# Side-chain changes in a minibinder against a peptidase C39 domain

The target was a peptidase C39 domain-containing protein from Chloroflexota, and the sequence used may cover just one of its domains.

Target sequence: MKLSVTHFRQQQPYTCLVTCVRMILAYAGQDHTEDELSNAFNTIPMWGTQPEAVISGLETLGYHGLWFENAGLERLFDLLNHGWPVIVFLRAADLPHGHTGIHAIVIIGIEGNDILYLDPTVEKELHLDIPLFLVAWANLGNQGMVAWI

Starting minibinder, 93 residues: KKSEKEFKEILKFYKDFLKEYLKENKDLSEESREFGEIFIELIEDVLKSKDFKKALKKFKWILENTEQYAKDNVDEEILEIYEKLFKEVIKEL

Predicted complex (target, then binder):
């Protein structure tokens, strides 16, 4: 199963989380620019955006967010089946094309043995084998984020 | 592991060193100077926090966020200060 999430590319090297939130808000019918969301989430130039600041900024915009940890594949599957794309946090080095540091991606589906995701740094849908994804996700505490209206 | 007081002394040392370095080194790129100024503010935020352990975890996240950017864009002397403090934060957490 796969959700039809519109892909956006991050406009700054430090805006991966903001861009992930932009994608999930657009999926919920709410259009924002990266600059609007960076401002609402108190993005620190060069240094990035804190997940806690995203939750606070979503509430200020009149939305809702949940930042969670210690999740499993079952929770991810349940969220996707209910129509919620899921932001997850990984170390970039755990992805096939990644470099260093913390990275955020949007999980949009599960098909066969693959996690389907959108990465703010590339302009194509990507796939990761479920066992490899689970190891990568665990390396940063099985953390995720969802947002709704 | 260091006590909260001991680690705050380390943070103050890096903050004060970074402040003096920026003041005395006029040849830094504009980008490295801004990076360093924000870095000082982030250290100050940890020092002012009411919940040190929570603030230090947030600081670690921020340090990890900028890792690739810092390597690609920041002058070597500022990058070295960043890397040394980052290692101290990792050891503490």
């Amino acid at each position: 199963m796969k959700l039809s999430v519109t892909h956006f590319r991050q406009q700054q090297p430090y805006t991966c989380l903001v861009t992930c939130v932009r994608m999930i808000l657009a999926y919920a019918g709410q259009d924002h620019t990266e600059d609007e969301l960076s401002n609402a989430f108190n993005t620190i130039p060069m240094w990035g955006t804190q997940p806690e600041a995203v939750i606070s900024g979503l509430e200020t915009l009149g939305y809702h967010g949940l930042w969670f940890e210690n999740a499993g594949l079952e929770r991810l599957f349940d969220l996707l089946n209910h129509g919620w794309p899921v932001i997850v946090f990984l170390r970039a080095a755990d992805l096939p094309h990644g470099h260093t540091g913390i990275h955020a991606i949007v999980i949009i589906g599960i098909e066969g043995n693959d996690i389907l995701y959108l990465d703010p740094t590339v302009e194509k849908e990507l796939h990761l084998d479920i066992p490899l994804f689970l190891v990568a996700w665990a390396n940063l505490g099985n953390q995720g984020m969802v947002a709704w209206i | 592991k260091k006590s909260e007081k001991e680690f705050k002394e380390i943070l103050k040392f890096y903050k004060d060193f970074l402040k003096e370095y920026l003041k005395e080194n006029k040849d830094l790129s504009e980008e490295s100077r801004e990076f360093g100024e924000i870095f000082i503010e982030l250290i100050e935020d940890v020092l002012k926090s009411k919940d040190f352990k929570k603030a230090l975890k947030k600081f670690k996240w921020i340090l990890e966020n900028t890792e690739q950017y810092a390597k690609d864009n920041v002058d070597e002397e500022i990058l070295e200060i960043y890397e040394k403090l980052f290692k101290e934060v990792i050891k503490e957490l």

The site consisted mostly of target loops, including P13, the stretch from I44 to Q50, and H99 to G101. A target helix contributed P51 and E52, and strands supplied F89, R91 and I102. The binder faced this surface mainly with its second and third helices.

Each variant was made from the best design up to that point, called the working design, and compared with it. All structures and outcomes here are computed predictions and may not reflect real binding.

## L42→M

The L42→M change was predicted to make the binder bind much worse. In binder helix 2, L42 had packed against the target's W47, whereas the methionine variant could not be placed on the target with confidence. Methionine is also hydrophobic, but it is unbranched and more flexible, so the contact may have depended on leucine's shape. L42 stayed.

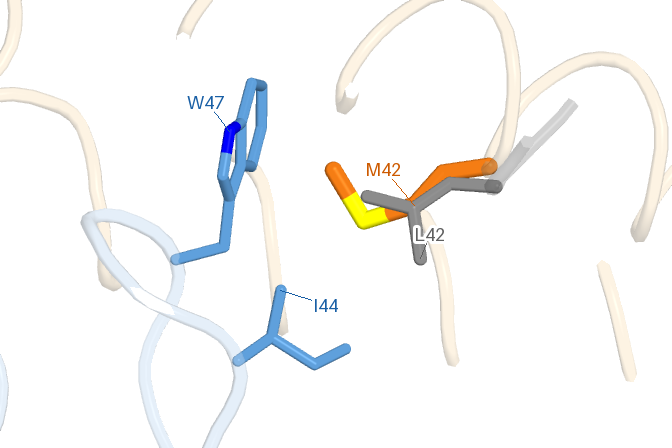
L42→M beside target I44 and W47, with the old side chain in gray, the new one in orange and target residues in blue. In every panel, a dashed line is a polar contact in that particular model; the text counts only contacts that most of the models share.

## F35→S

The F35→S variant was expected to engage the target far less strongly than the working design. F35, also in binder helix 2, had rested against both M46 and W47 of the target. With serine there, no reliable binding arrangement emerged. A small hydroxyl-bearing side chain probably could not replace the broad nonpolar surface of the ring, and F35 was kept.

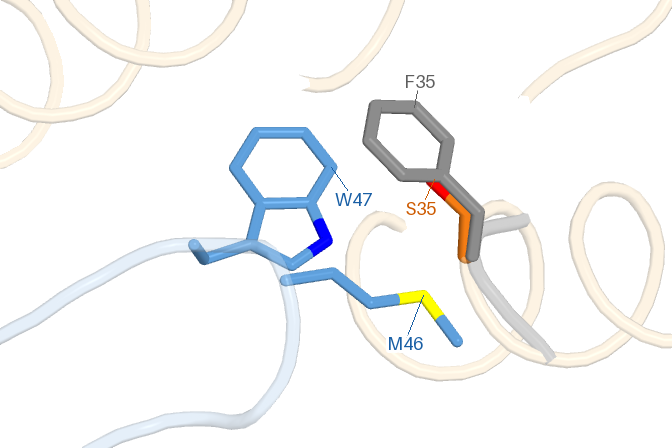
F35→S near target M46 and W47, with the variant laid onto the earlier design's pose.

## E64→L

With E64→L, the binder was predicted to bind about as well as before. E64, in binder helix 3, had formed a salt bridge with target R91, packed against target I102 and shared a backbone-to-backbone hydrogen bond with it. Leucine retained only the packing. Elsewhere, binder L63 lost contact with target W47, and binder K60 no longer sat close to the like-charged R91.

The salt bridge therefore seemed dispensable, perhaps because nonpolar packing and reduced repulsion offset its loss. With no clear gain, the working design kept E64.

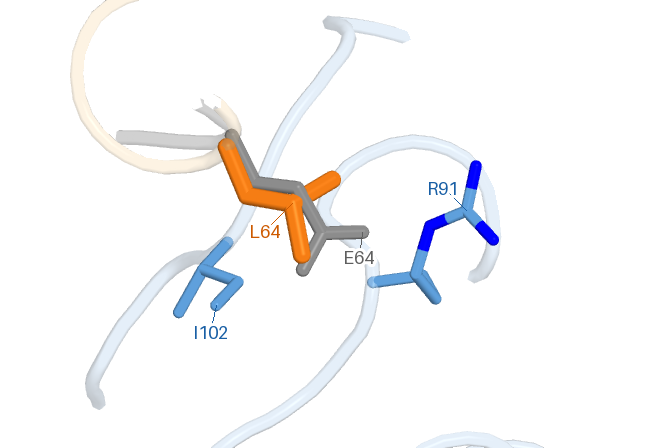
E64→L beside target R91 and I102.

## W61→V

In the model, W61→V produced much weaker binding. From binder helix 3, the tryptophan had spanned the target's P51, F89 and I102, while the valine variant had no dependable docked position. Valine is hydrophobic but probably far too short to bridge these residues, and its branching near the backbone also suits helices less well. The change was dropped.

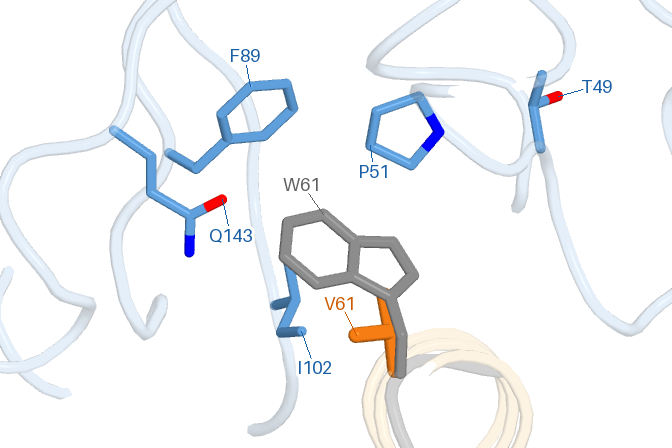
W61→V among target T49, P51, F89, I102 and Q143, with the variant laid onto the earlier design's pose.

## E64→R

E64→R amounted to a large loss in predicted binding. The binder's glutamate had paired with target R91 and contacted I102, but with arginine the model could not settle on a complex. Since leucine had been tolerated, losing the salt bridge was unlikely to be the whole cause. More plausibly, a long, positive side chain was repelled by R91, which already had binder K60 nearby. E64 remained.

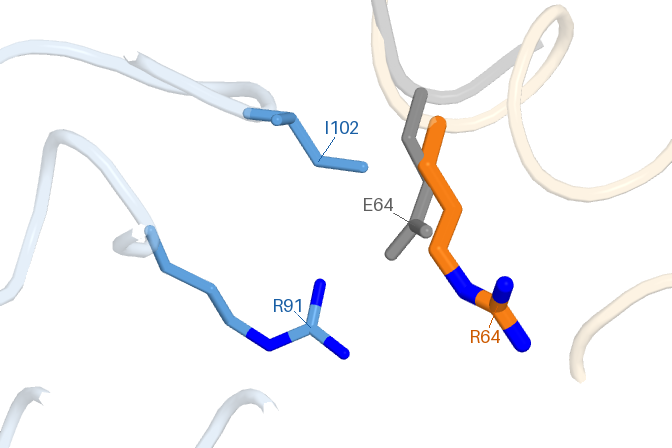
E64→R near target R91 and I102, with the variant laid onto the earlier design's pose.

## L42→Y

Variant L42→Y was computed to be strongly affinity-lowering. Where the binder's leucine had fitted against target W47, tyrosine left the binding mode uncertain. Aromatic rings can pack well against tryptophan, but only given suitable room and orientation. Together with the methionine result, this suggested a space with strict shape requirements, and leucine was retained.

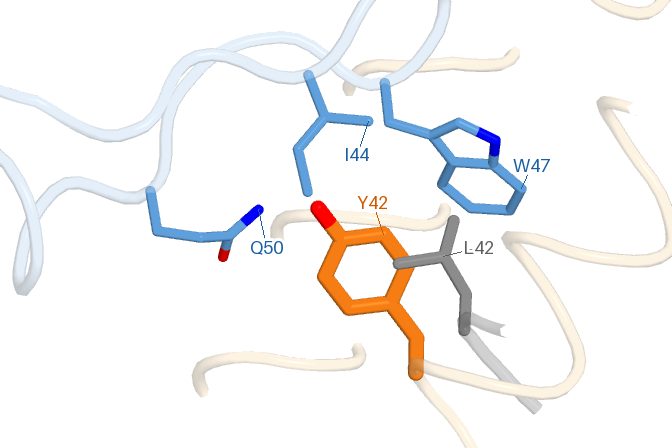
L42→Y beside target I44, W47 and Q50.

## T66→W

The T66→W change was expected to make binding much worse. T66, in binder helix 3, had both hydrogen-bonded to the backbone of target M46 and packed against target W47. The tryptophan variant yielded no trustworthy complex. Threonine offers a hydroxyl and a methyl group in very little space, and a bulky indole probably could not sit so close to the loop. T66 was kept.

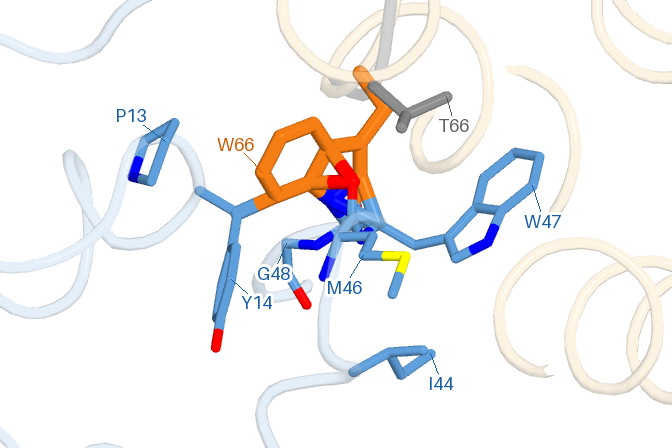
T66→W among target P13, Y14, I44, M46, W47 and G48.

## E31→F

The E31→F variant was predicted to engage the target less strongly than the working design. E31, in binder helix 2, had only grazed target M46, and phenylalanine did no more than that. Meanwhile, binder N65 switched its hydrogen bond from the backbone of target T49 to that of W47.

The ring thus added hydrophobic surface without finding appreciable packing. The N65 switch hinted at a small rearrangement, though the contacts did not clearly explain the loss. The change was not adopted.

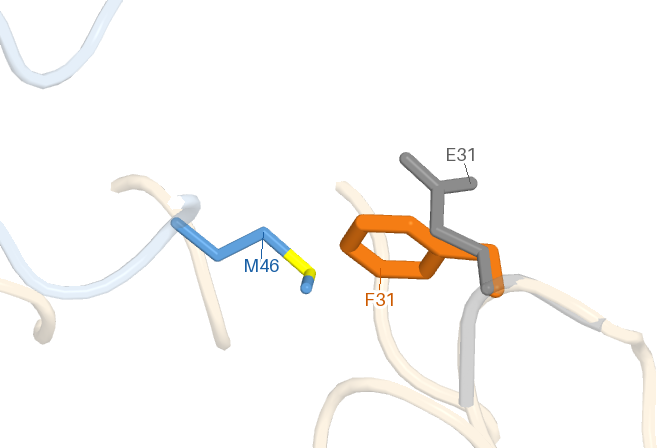
E31→F beside target M46.

## K54→R

With K54→R, the binder was expected to bind far less avidly. K54, in binder helix 3, had made only marginal contact with target E52, yet the arginine variant could not be docked with any certainty. Both side chains are positive and could in principle pair with a glutamate, so the contacts left this result unexplained. K54 stayed.

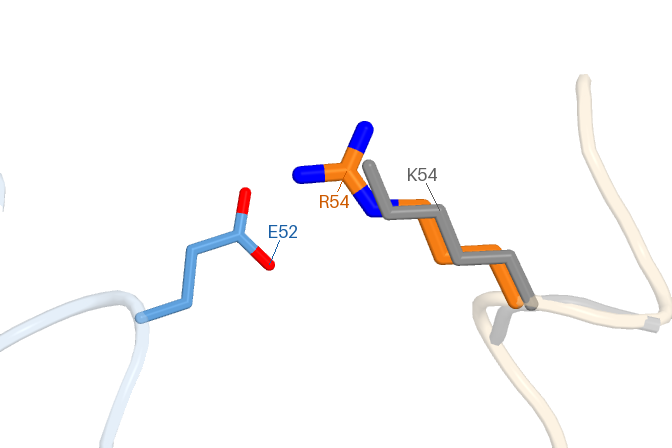
K54→R near target E52, with the variant laid onto the earlier design's pose.

## L42→K

L42→K produced much weaker binding in the prediction. The binder's leucine had lain against target W47, and lysine left the model without a convincing arrangement. Like methionine and tyrosine, lysine lacks leucine's compact, branched shape, and it may also have carried the cost of burying a charge. The working design kept L42.

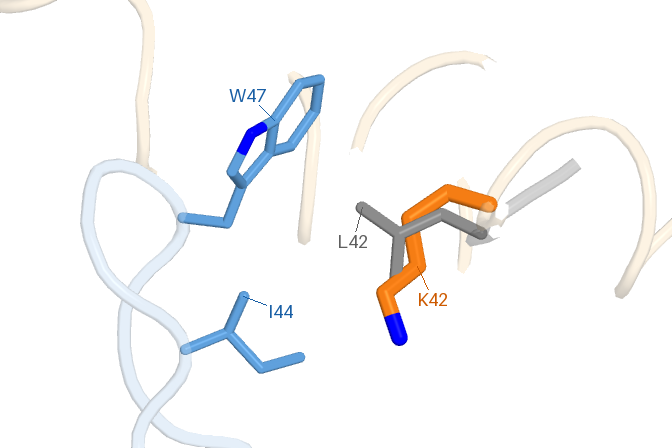
L42→K beside target I44 and W47.

## Q68→R

Q68→R counted as a gain for predicted binding. Q68, in binder helix 3, had packed against target H99 and hydrogen-bonded to both the backbone and side chain of target T100. Arginine kept the H99 contact but gave up those hydrogen bonds. Farther along the interface, binder K58 began to pack against target Q50.

The bonds to T100 were apparently not essential. The benefit may have come from a slightly different seating of the helix, although the contacts did not establish this. R68 was carried into the working design.

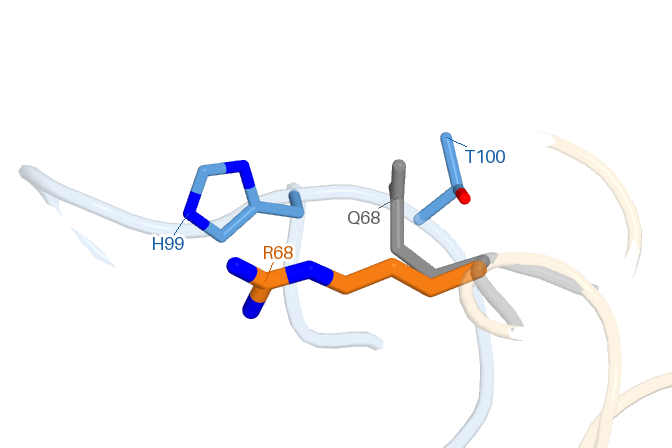
Q68→R beside target H99 and T100.

## I62→D

Variant I62→D, made in the design carrying R68, was computed to be affinity-enhancing. I62, in binder helix 3, had packed against target W47 and Q50. Aspartate exchanged that packing for a hydrogen bond to Q50. Nearby, binder K58 gained a backbone hydrogen bond to Q50, and both K54 and K58 made salt bridges with target E52.

A carboxylate is a good partner for a glutamine amide, and it may have helped align this part of the helix with the polar Q50 and E52 patch. Other binder residues still covered W47, which probably made the lost packing affordable. D62 joined R68 in the working design.

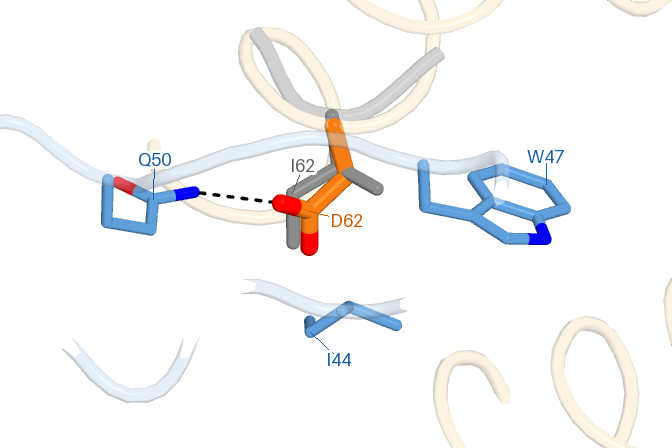
I62→D beside target I44, W47 and Q50.

## F35→V

The F35→V change was predicted to make the binder bind much worse. The binder's phenylalanine had still covered target M46 and W47, and with valine no well-defined complex was obtained. Unlike serine, valine is nonpolar, so hydrophobic character alone appeared insufficient. It probably lacked the reach to meet both residues, and F35 remained.

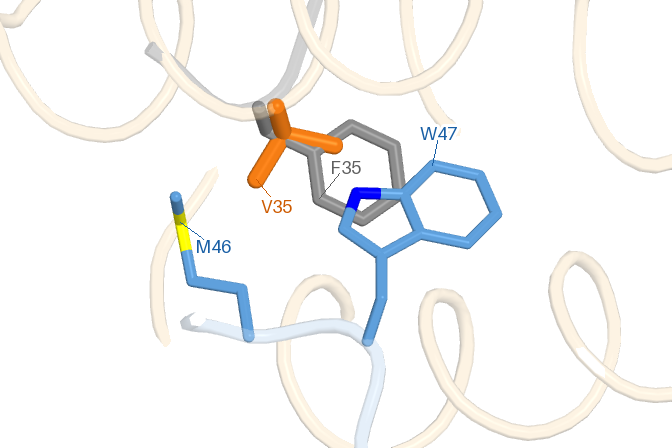
F35→V near target M46 and W47, with the variant laid onto the earlier design's pose.

## R68→N

The R68→N variant was expected to engage the target about as strongly as the working design. The binder's arginine had packed against target H99, whereas asparagine made a hydrogen bond involving backbone with target T100. With D62 present, either contact seemed to serve, so neither arginine's length nor its charge appeared necessary. Asparagine offered no clear advantage, and R68 stayed.

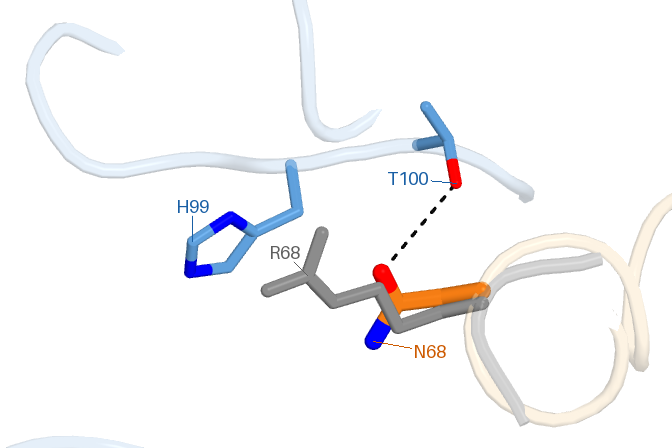
R68→N beside target H99 and T100.

## F35→L

With F35→L, the binder was predicted to bind far less avidly. The ring's packing against target M46 and W47 gave way to a complex the model could not position reliably. Leucine is larger than valine and well suited to helices, which suggested that binder position 35 needed the full size or flat face of phenylalanine. The change was discarded.

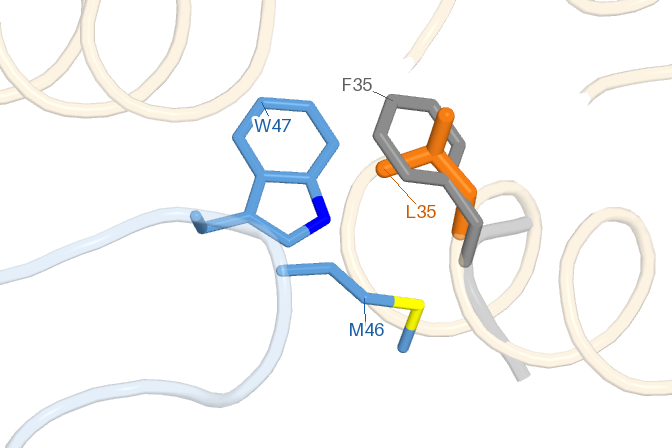
F35→L near target M46 and W47, with the variant laid onto the earlier design's pose.

## F35→A

F35→A produced much weaker computed binding. Alanine left only a methyl group where the binder's ring had met target M46 and W47, and no credible bound structure resulted. Because alanine favors helices, lost packing was a likelier cause than a disrupted helix, in keeping with the other smaller replacements. F35 was retained.

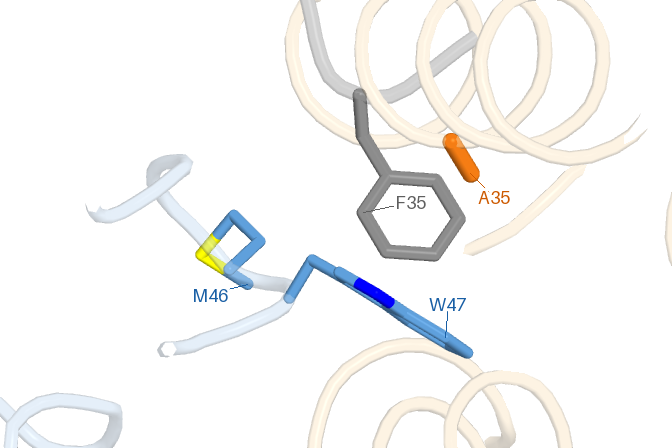
F35→A beside target M46 and W47.

## The resulting design

The best design carried two changes, Q68→R and I62→D. It was predicted to bind far better than the starting minibinder, and its interface was modelled with confidence.

Final sequence: KKSEKEFKEILKFYKDFLKEYLKENKDLSEESREFGEIFIELIEDVLKSKDFKKALKKFKWDLENTERYAKDNVDEEILEIYEKLFKEVIKEL

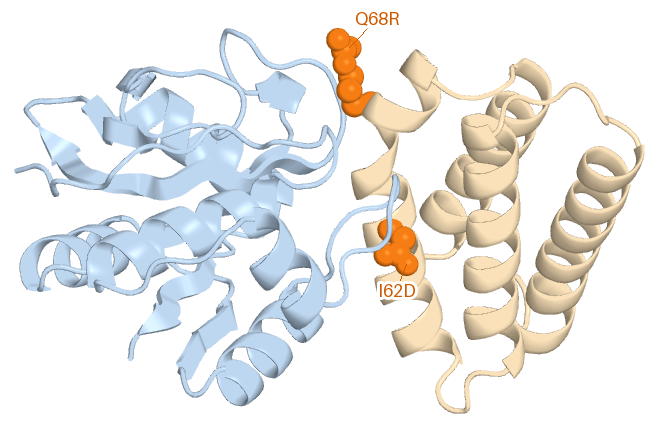
The whole final complex, with the target in pale blue, the binder in pale orange and the side chains that differ from the start as orange spheres.

## What this target wants from a binder

The predictions favor a closely fitted, largely nonpolar surface around target M46 and W47. On the binder, this meant phenylalanine at 35, leucine at 42 and a compact, hydrogen-bonding threonine at 66, accompanied by the untested I38, F39, L63 and Y69. A large aromatic at binder position 61 was favored for covering target P51, F89 and I102.

Beside that core, the predictions favor polar partners: binder D62 for target Q50, and lysines at 54 and 58 for target E52. Other binder positions allowed some choice. Arginine or asparagine served at 68, near target H99 and T100, and glutamate or leucine served at 64, near target R91 and I102.

The binder changes to avoid, by these predictions, are smaller side chains at 35 or 61, bulk at 66, a positive charge at 64 and a phenylalanine at 31, where it found little to pack against. Even L42→M and K54→R caused large predicted losses, so chemical similarity was no guarantee of a safe change.